# Editing a nanobody against a Swt1-like HEPN domain protein

The target is a Swt1-like HEPN domain-containing protein from Anaerobacillus.

Target sequence: MNEKELEYMKSAYGMLYEIEVKLDRMIVANLTKKYGYTWLLQRYETKTALHTRISYFVRYPNTLPHFTEDQIKLLYKLPNIRNKIAHAVLIDESEYKQIEKCYRLVKRQPIRKRERKSLIS

Starting nanobody, numbered sequentially along the chain: QVQLQESGGGLVQAGGSLRLSCAASGRTSSVDAMGWFRQAPGKEREFVAAINLKGGSAKYVDSVKGRFTISRDNSKNTVYLEMNSLKPEDTAVYYCGASLVGDPGGRDPGWYVYWGQGTQVTVSS

Structure prediction before any mutation:
Amino acid sequence: MNEKELEYMKSAYGMLYEIEVKLDRMIVANLTKKYGYTWLLQRYETKTALHTRISYFVRYPNTLPHFTEDQIKLLYKLPNIRNKIAHAVLIDESEYKQIEKCYRLVKRQPIRKRERKSLIS
Amino acid sequence: QVQLQESGGGLVQAGGSLRLSCAASGRTSSVDAMGWFRQAPGKEREFVAAINLKGGSAKYVDSVKGRFTISRDNSKNTVYLEMNSLKPEDTAVYYCGASLVGDPGGRDPGWYVYWGQGTQVTVSS
Repeated sequence: MNEKELEYMKSAYGMLYEIEVKLDRMIVANLTKKYGYTWLLQRYETKTALHTRISYFVRYPNTLPHFTEDQIKLLYKLPNIRNKIAHAVLIDESEYKQIEKCYRLVKRQPIRKRERKSLIS
Repeated sequence: QVQLQESGGGLVQAGGSLRLSCAASGRTSSVDAMGWFRQAPGKEREFVAAINLKGGSAKYVDSVKGRFTISRDNSKNTVYLEMNSLKPEDTAVYYCGASLVGDPGGRDPGWYVYWGQGTQVTVSS
């Protein structure tokens, strides 16, 4: 792998890492607030697979920050790309752009779900 | 959202057959694959079979190949698992799952976002 390809893969890796960390933080923060830390420790492993993290956003739609169904489908394209990167398989431009799109999508989400009407009104 | 209702479980002697059904209702157009998992007492949930709802391709765990057939009836939003030559080791609670992706890579339940309540299959020797 040449230097240019290495920097390309490191950039992709970095975006995926930040996506996974933020999804994890969203899960931990909101489920701890709703159900308590002991409940969460019994049910959630921080080492869980990316596709399992994504599933939480469908399973707890009233507790976790919202992703639309189309956004969830987009996120579900990432686990296969992540597997390629984990095996040092060079990803193509389409796969890189999918990571970038998901990165922007996840980055703009808050860590904690907004308590909208109960706090303001 | 999507609701899944399993049926067809029961008690059967070894060598017998059962047909499980999983009817999907609600926003079923968003579901691209459905599959079956099973869980025996003291064991982890095991992938059994899955079908792509658009292309009709199916995948199976090795232990059921040649004995089980997954099929679909898109007009009824229903998936079936035809289980033949049943063995005592097939005894488990069978769960229907639905995925938003057509090829939900691997055997991991985390690809499936909607689940049924489960139906018991018991194979006596």

Every structure and outcome here is a computational prediction, and none has been confirmed by experiment.

## 1. L100Y

Predicted binding to the target is improved under L100Y. In the binder's CDR3, tyrosine rests against target Ile72 and Lys73 just as leucine does, so the differences lie elsewhere. Binder Arg27 gains a salt bridge to target Asp70, and binder Gln1 a backbone hydrogen bond to target Glu69. Meanwhile, binder Ser30 and Asp32 lose their links to target Glu69 and Lys73. The larger ring may shift how the neighboring loop sits. This mutant becomes the working design.

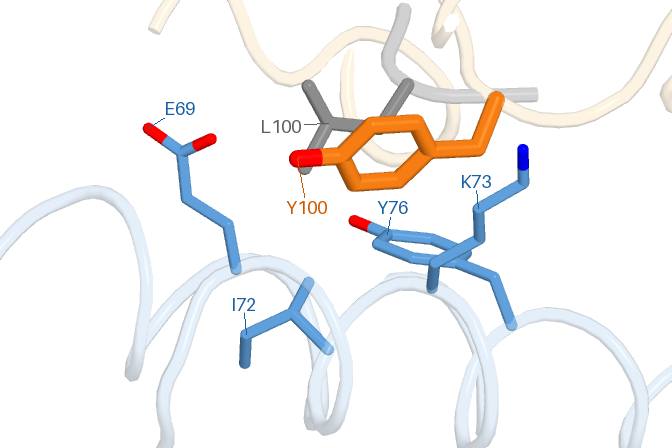
L100Y beside target Glu69, Ile72, Lys73 and Tyr76, with the old side chain gray, the new one orange and target residues blue. These views use one predicted model apiece and draw its polar contacts as dashes; a bond that most other predictions lack is treated as absent in the text.

## 2. S30D, W111L, Y114H

If S30D, W111L and Y114H are made, binding is probably severely compromised. In the working design, Trp111 in CDR3 lies against target His51, Tyr76 and Pro79. Binder Tyr114 hydrogen-bonds to target Glu69, and Ser30 in CDR1 makes a backbone hydrogen bond with target Lys73. The mutant cannot be placed reliably. Losing the broad indole is a plausible cause, though any of the edits could contribute.

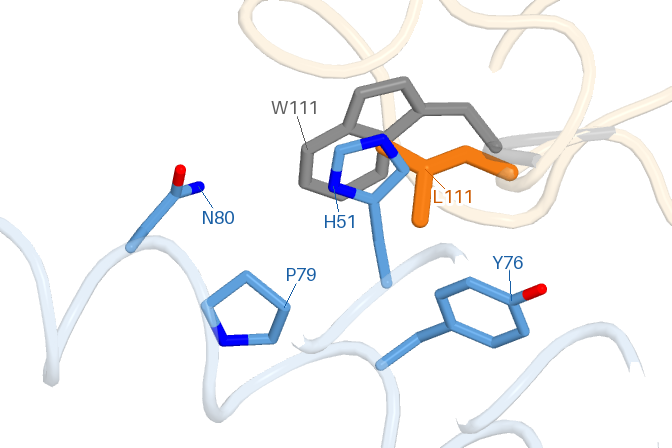
W111L laid onto the earlier pose, with target His51, Tyr76, Pro79 and Asn80.

## 3. G110D, W111Y

With G110D and W111Y, predicted binding improves greatly. Gly110 in CDR3 offers only a backbone hydrogen bond to target Tyr76. Aspartate keeps it, hydrogen-bonds to target Thr52 and fits against Thr52 and Ser55, whose hydroxyls suit a carboxylate. Binder Tyr111 retains tryptophan's packing with target His51 and Tyr76, but loses the His51 hydrogen bond and the Pro79 contact. The new contacts belong to aspartate, although this mutant cannot separate the edits. Both are carried forward.

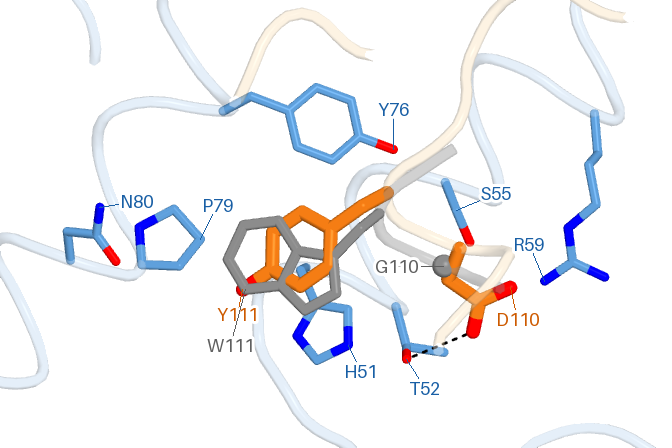
G110D and W111Y among target His51, Thr52, Ser55, Tyr76 and Pro79.

## 4. D108E, Y111I, Y114F

Modelled binding is badly impaired under D108E, Y111I and Y114F, and no dependable pose emerges. Each edit alters a CDR3 contact. Glutamate lengthens the side chain that hydrogen-bonds to target His51, isoleucine removes the ring beside target His51 and Tyr76, and phenylalanine lacks the hydroxyl that presumably bonds to target Glu69. Their separate costs are unknown.

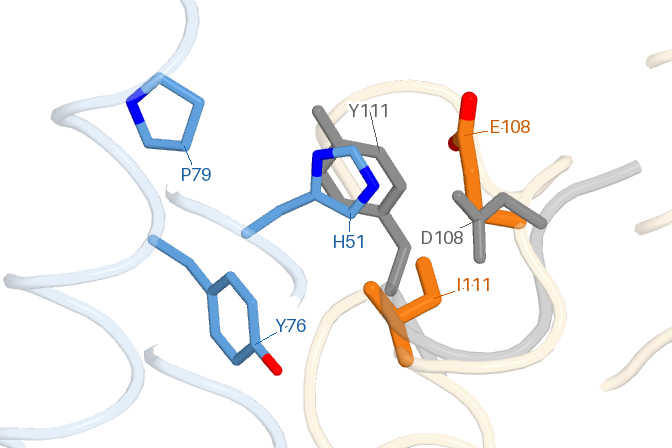
Y111I and D108E near target His51, Tyr76 and Pro79.

## 5. Y111R

If Y111R is made, binding is expected to suffer heavily. Binder Arg111 still touches target His51 and even hydrogen-bonds to it, but loses tyrosine's contact with target Tyr76. This lone edit suggests that a flexible, charged chain cannot replace a flat ring against these aromatic neighbors.

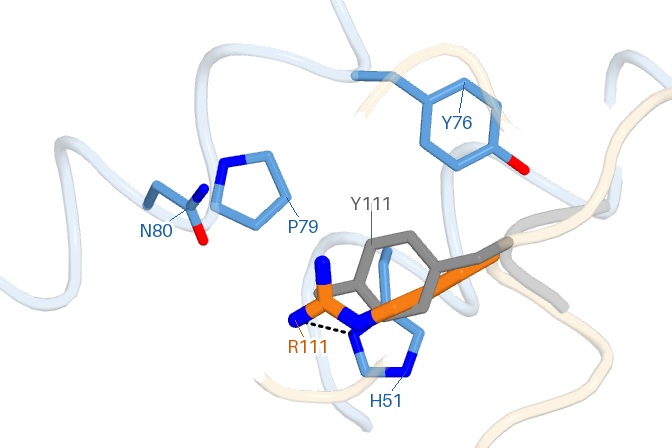
Y111R with target His51, Tyr76, Pro79 and Asn80.

## 6. D108T

With D108T, computed binding weakens. Binder Asp108 both hydrogen-bonds to target His51 and leans against it, whereas threonine only grazes it. The branched, neutral side chain probably lacks the reach that the carboxylate provides, and the working design keeps aspartate.

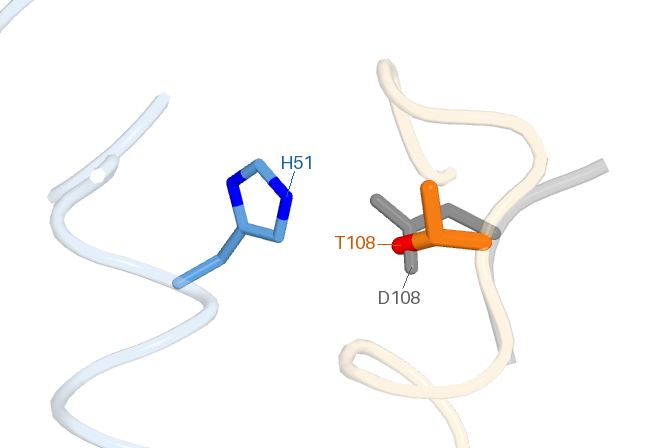
D108T next to target His51.

## 7. Y100E, D110Y, V113I

Predicted binding is sharply impaired under Y100E, D110Y and V113I, leaving the binder's placement uncertain. Judging from the old contacts, the edits put a charge beside target Ile72, a bulky ring against target Thr52 and Ser55, and extra volume where binder Val113 meets target Val58 and Tyr76. Any of these could disturb CDR3.

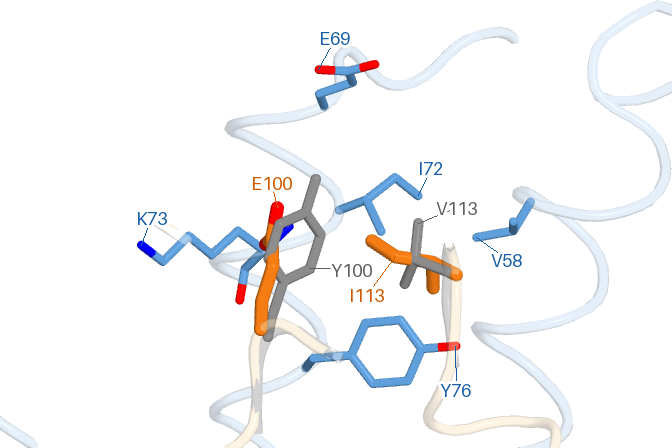
Y100E and V113I laid onto the earlier pose, with target Val58, Ile72, Lys73 and Tyr76.

## 8. Y111Q

Making Y111Q probably compromises binding severely. Like arginine, glutamine stays against target His51 but gives up target Tyr76. A salt bridge appears between binder Asp32 and target Lys77 without making up the loss. Again, the binder seems to need position 111 to cover both target rings.

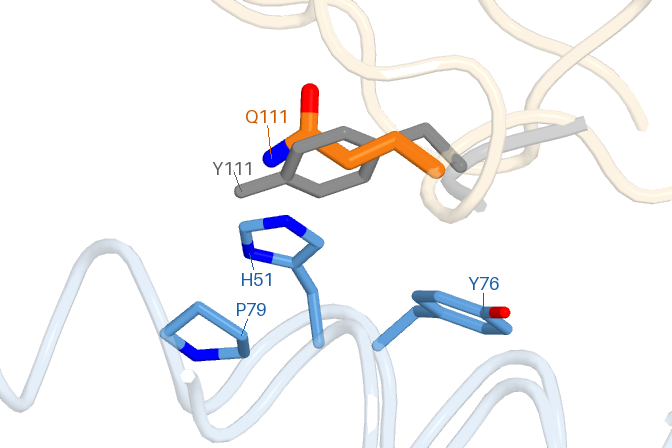
Y111Q beside target His51, Tyr76 and Pro79.

## 9. Y111S, Y114H

With Y111S and Y114H, modelled binding weakens drastically, and there is no trustworthy pose to inspect. Serine is probably too small to span target His51 and Tyr76, while histidine may not reproduce binder Tyr114's hydrogen bond and packing with target Glu69. Both tyrosines stay in the working design.

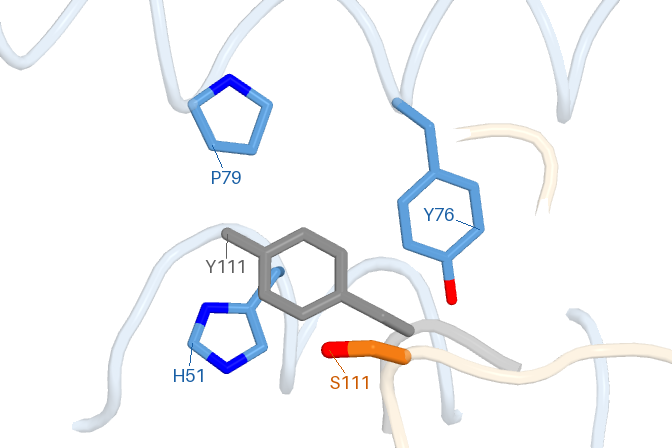
Y111S laid onto the earlier pose, with target His51, Tyr76 and Pro79.

## 10. G55D, Y100L, V113A

Binding is predicted to be impaired under G55D, Y100L and V113A. Position 55 in CDR2 has no lasting target contact before or after. Binder Leu100 keeps the packing with target Ile72 and Lys73 and adds a backbone hydrogen bond to the latter. Binder Ser30 and Asp32 regain their original links, and binder Val101 reaches target Lys77.

Against these gains, binder Ala113 touches target Val58 but no longer Tyr76. That gap may explain the decline, although the new charge at 55 cannot be excluded.

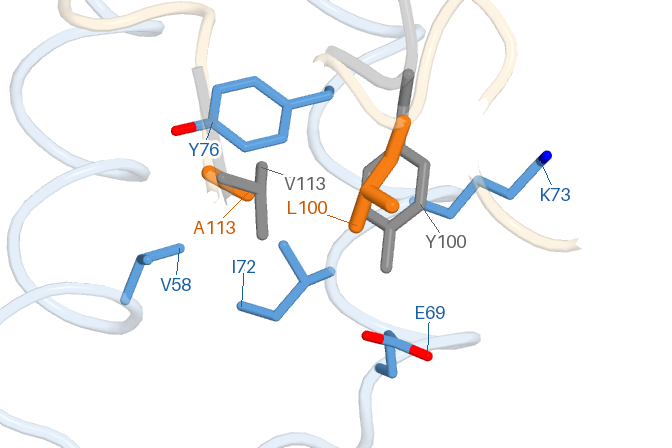
Y100L and V113A with target Val58, Ile72, Lys73 and Tyr76.

## 11. Y100E, V113F, Y114R

If Y100E, V113F and Y114R are made, binding is likely to be far weaker. The binder adopts a different pose. Its residue 100 leaves target Ile72 and Lys73 for His51, Thr52 and Ser55, and its residue 113 leaves target Val58 and Tyr76 for His51. Binder Arg114 finds no stable partner in place of target Glu69. Together, the edits seem incompatible with the earlier fit.

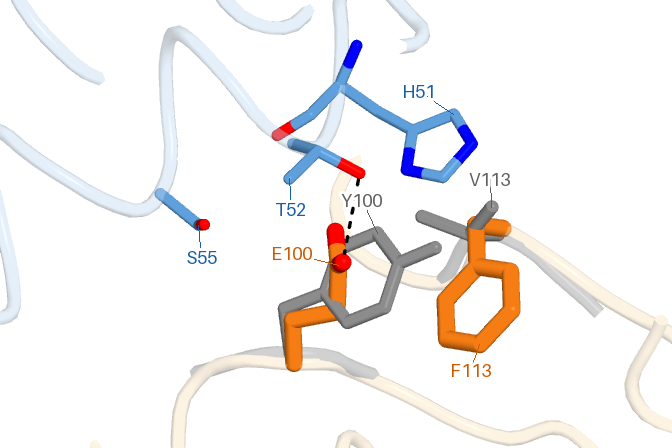
Y100E and V113F near target His51, Thr52 and Ser55, with the old binder laid onto the new pose.

## 12. G55N, Y100L, P104Q

With G55N, Y100L and P104Q, predicted binding improves. Binder Leu100 contacts target Glu69 as well as Ile72 and Lys73. Binder Ser30 recovers its hydrogen bond to target Glu69, and binder Asp32 its salt bridge to target Lys73.

In CDR3, where proline has no regular partner, Gln104 lies against target Asn80 and hydrogen-bonds to its backbone. Binder Asn55, like glycine, makes no lasting contact. No single edit can be credited, and all three enter the working design.

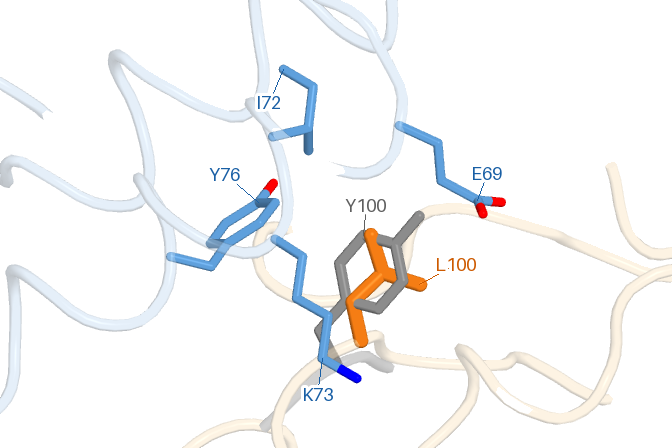
Y100L beside target Glu69, Ile72, Lys73 and Tyr76.

## 13. S29T

Computed binding is essentially preserved under S29T. Either side chain at this CDR1 position only brushes target Lys73, so the added methyl group apparently has little to act on. The working design keeps serine.

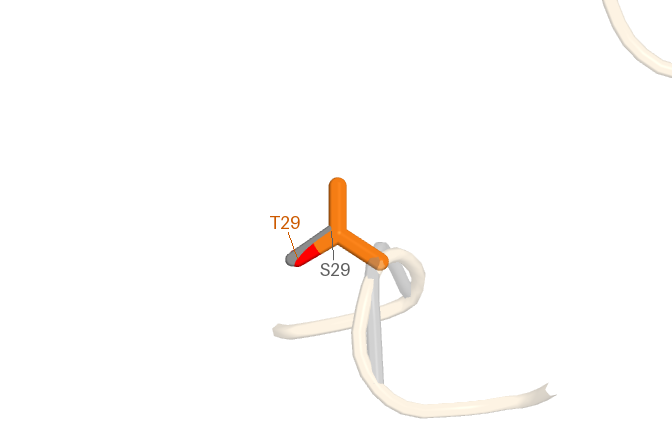
S29T, with no target residue close enough to be drawn.

## 14. Q104P, Y111W

If Q104P and Y111W are made, binding is probably little changed. Proline gives up the contacts with target Asn80. Tryptophan covers target His51, Tyr76 and Pro79, as tyrosine now does, and binder Asp108 gains packing with target His51. Either both edits matter little or they offset each other, but position 111 appears to accept either ring. Neither edit is kept.

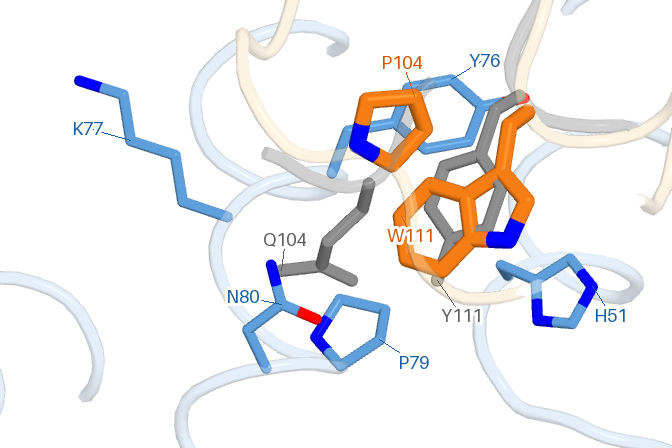
Y111W and Q104P with target His51, Tyr76, Pro79 and Asn80.

## 15. V101M, V113L

With V101M and V113L, predicted binding weakens greatly. Both CDR3 positions still touch target Tyr76, and binder Leu113 keeps target Val58 while adding Ile72. However, binder Leu100 loses target Ile72 and Glu69, and binder Ser30 loses its bond to that glutamate. The larger side chains may be displacing their neighbors from the target.

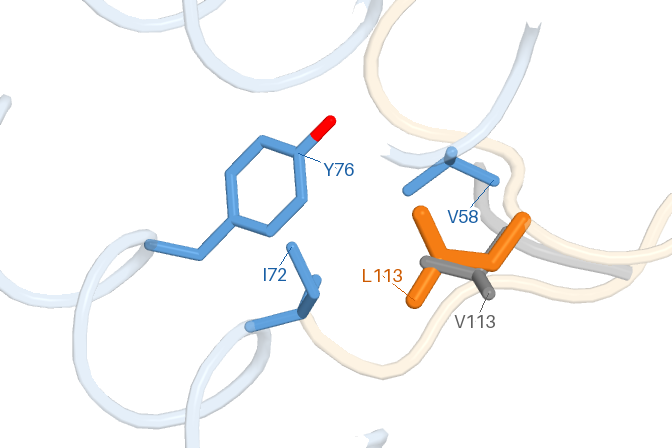
V113L against target Val58, Ile72 and Tyr76.

## 16. D110T

Modelled binding is strongly impaired under D110T. Threonine hydrogen-bonds to target His51 but loses aspartate's contacts with target Thr52, Ser55 and Tyr76. Farther away, binder Arg27 loses its salt bridge to target Asp70, and binder Leu100 and Tyr114 lose their packing with target Glu69. Since this is a lone edit, Asp110 appears to help seat the wider interface.

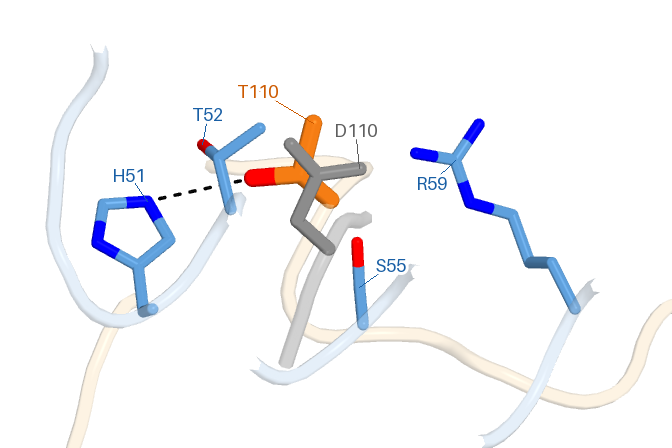
D110T near target His51, Thr52, Ser55 and Arg59.

## The final design and what the target favors

The best design is mutant 12, which differs from the start by G55N, P104Q, G110D and W111Y and is predicted to bind far better.

Final sequence: QVQLQESGGGLVQAGGSLRLSCAASGRTSSVDAMGWFRQAPGKEREFVAAINLKNGSAKYVDSVKGRFTISRDNSKNTVYLEMNSLKPEDTAVYYCGASLVGDQGGRDPDYYVYWGQGTQVTVSS

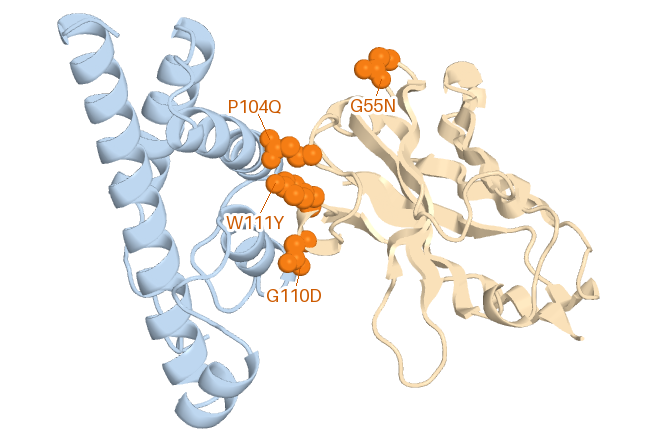
The final complex, with the target pale blue, the binder pale orange and side chains that differ from the start as orange spheres.

The predictions favor a binder whose CDR3 carries most of the contact with the target's helices. The clearest preferences are aspartate at binder position 110, against target Thr52 and Ser55, and an aromatic ring at 111, tyrosine or apparently tryptophan, spanning target His51 and Tyr76. Aspartate is also favored over threonine at binder position 108, beside target His51.

Evidence from combined edits is less certain. It favors leucine or tyrosine at binder position 100 over target Ile72 and Lys73, valine at 113 against target Val58 and Tyr76, and tyrosine at 114 beside target Glu69. Binder Gln104 reaches target Asn80 but may be dispensable. In CDR1, Arg27, Ser30 and Asp32 supply polar partners for target Glu69, Asp70 and Lys73.

The predictions argue against nonaromatic residues at binder position 111 and threonine at 110, even when they bring a new hydrogen bond. More tentatively, they disfavor putting glutamate at 100, resizing Val113 or replacing Tyr114.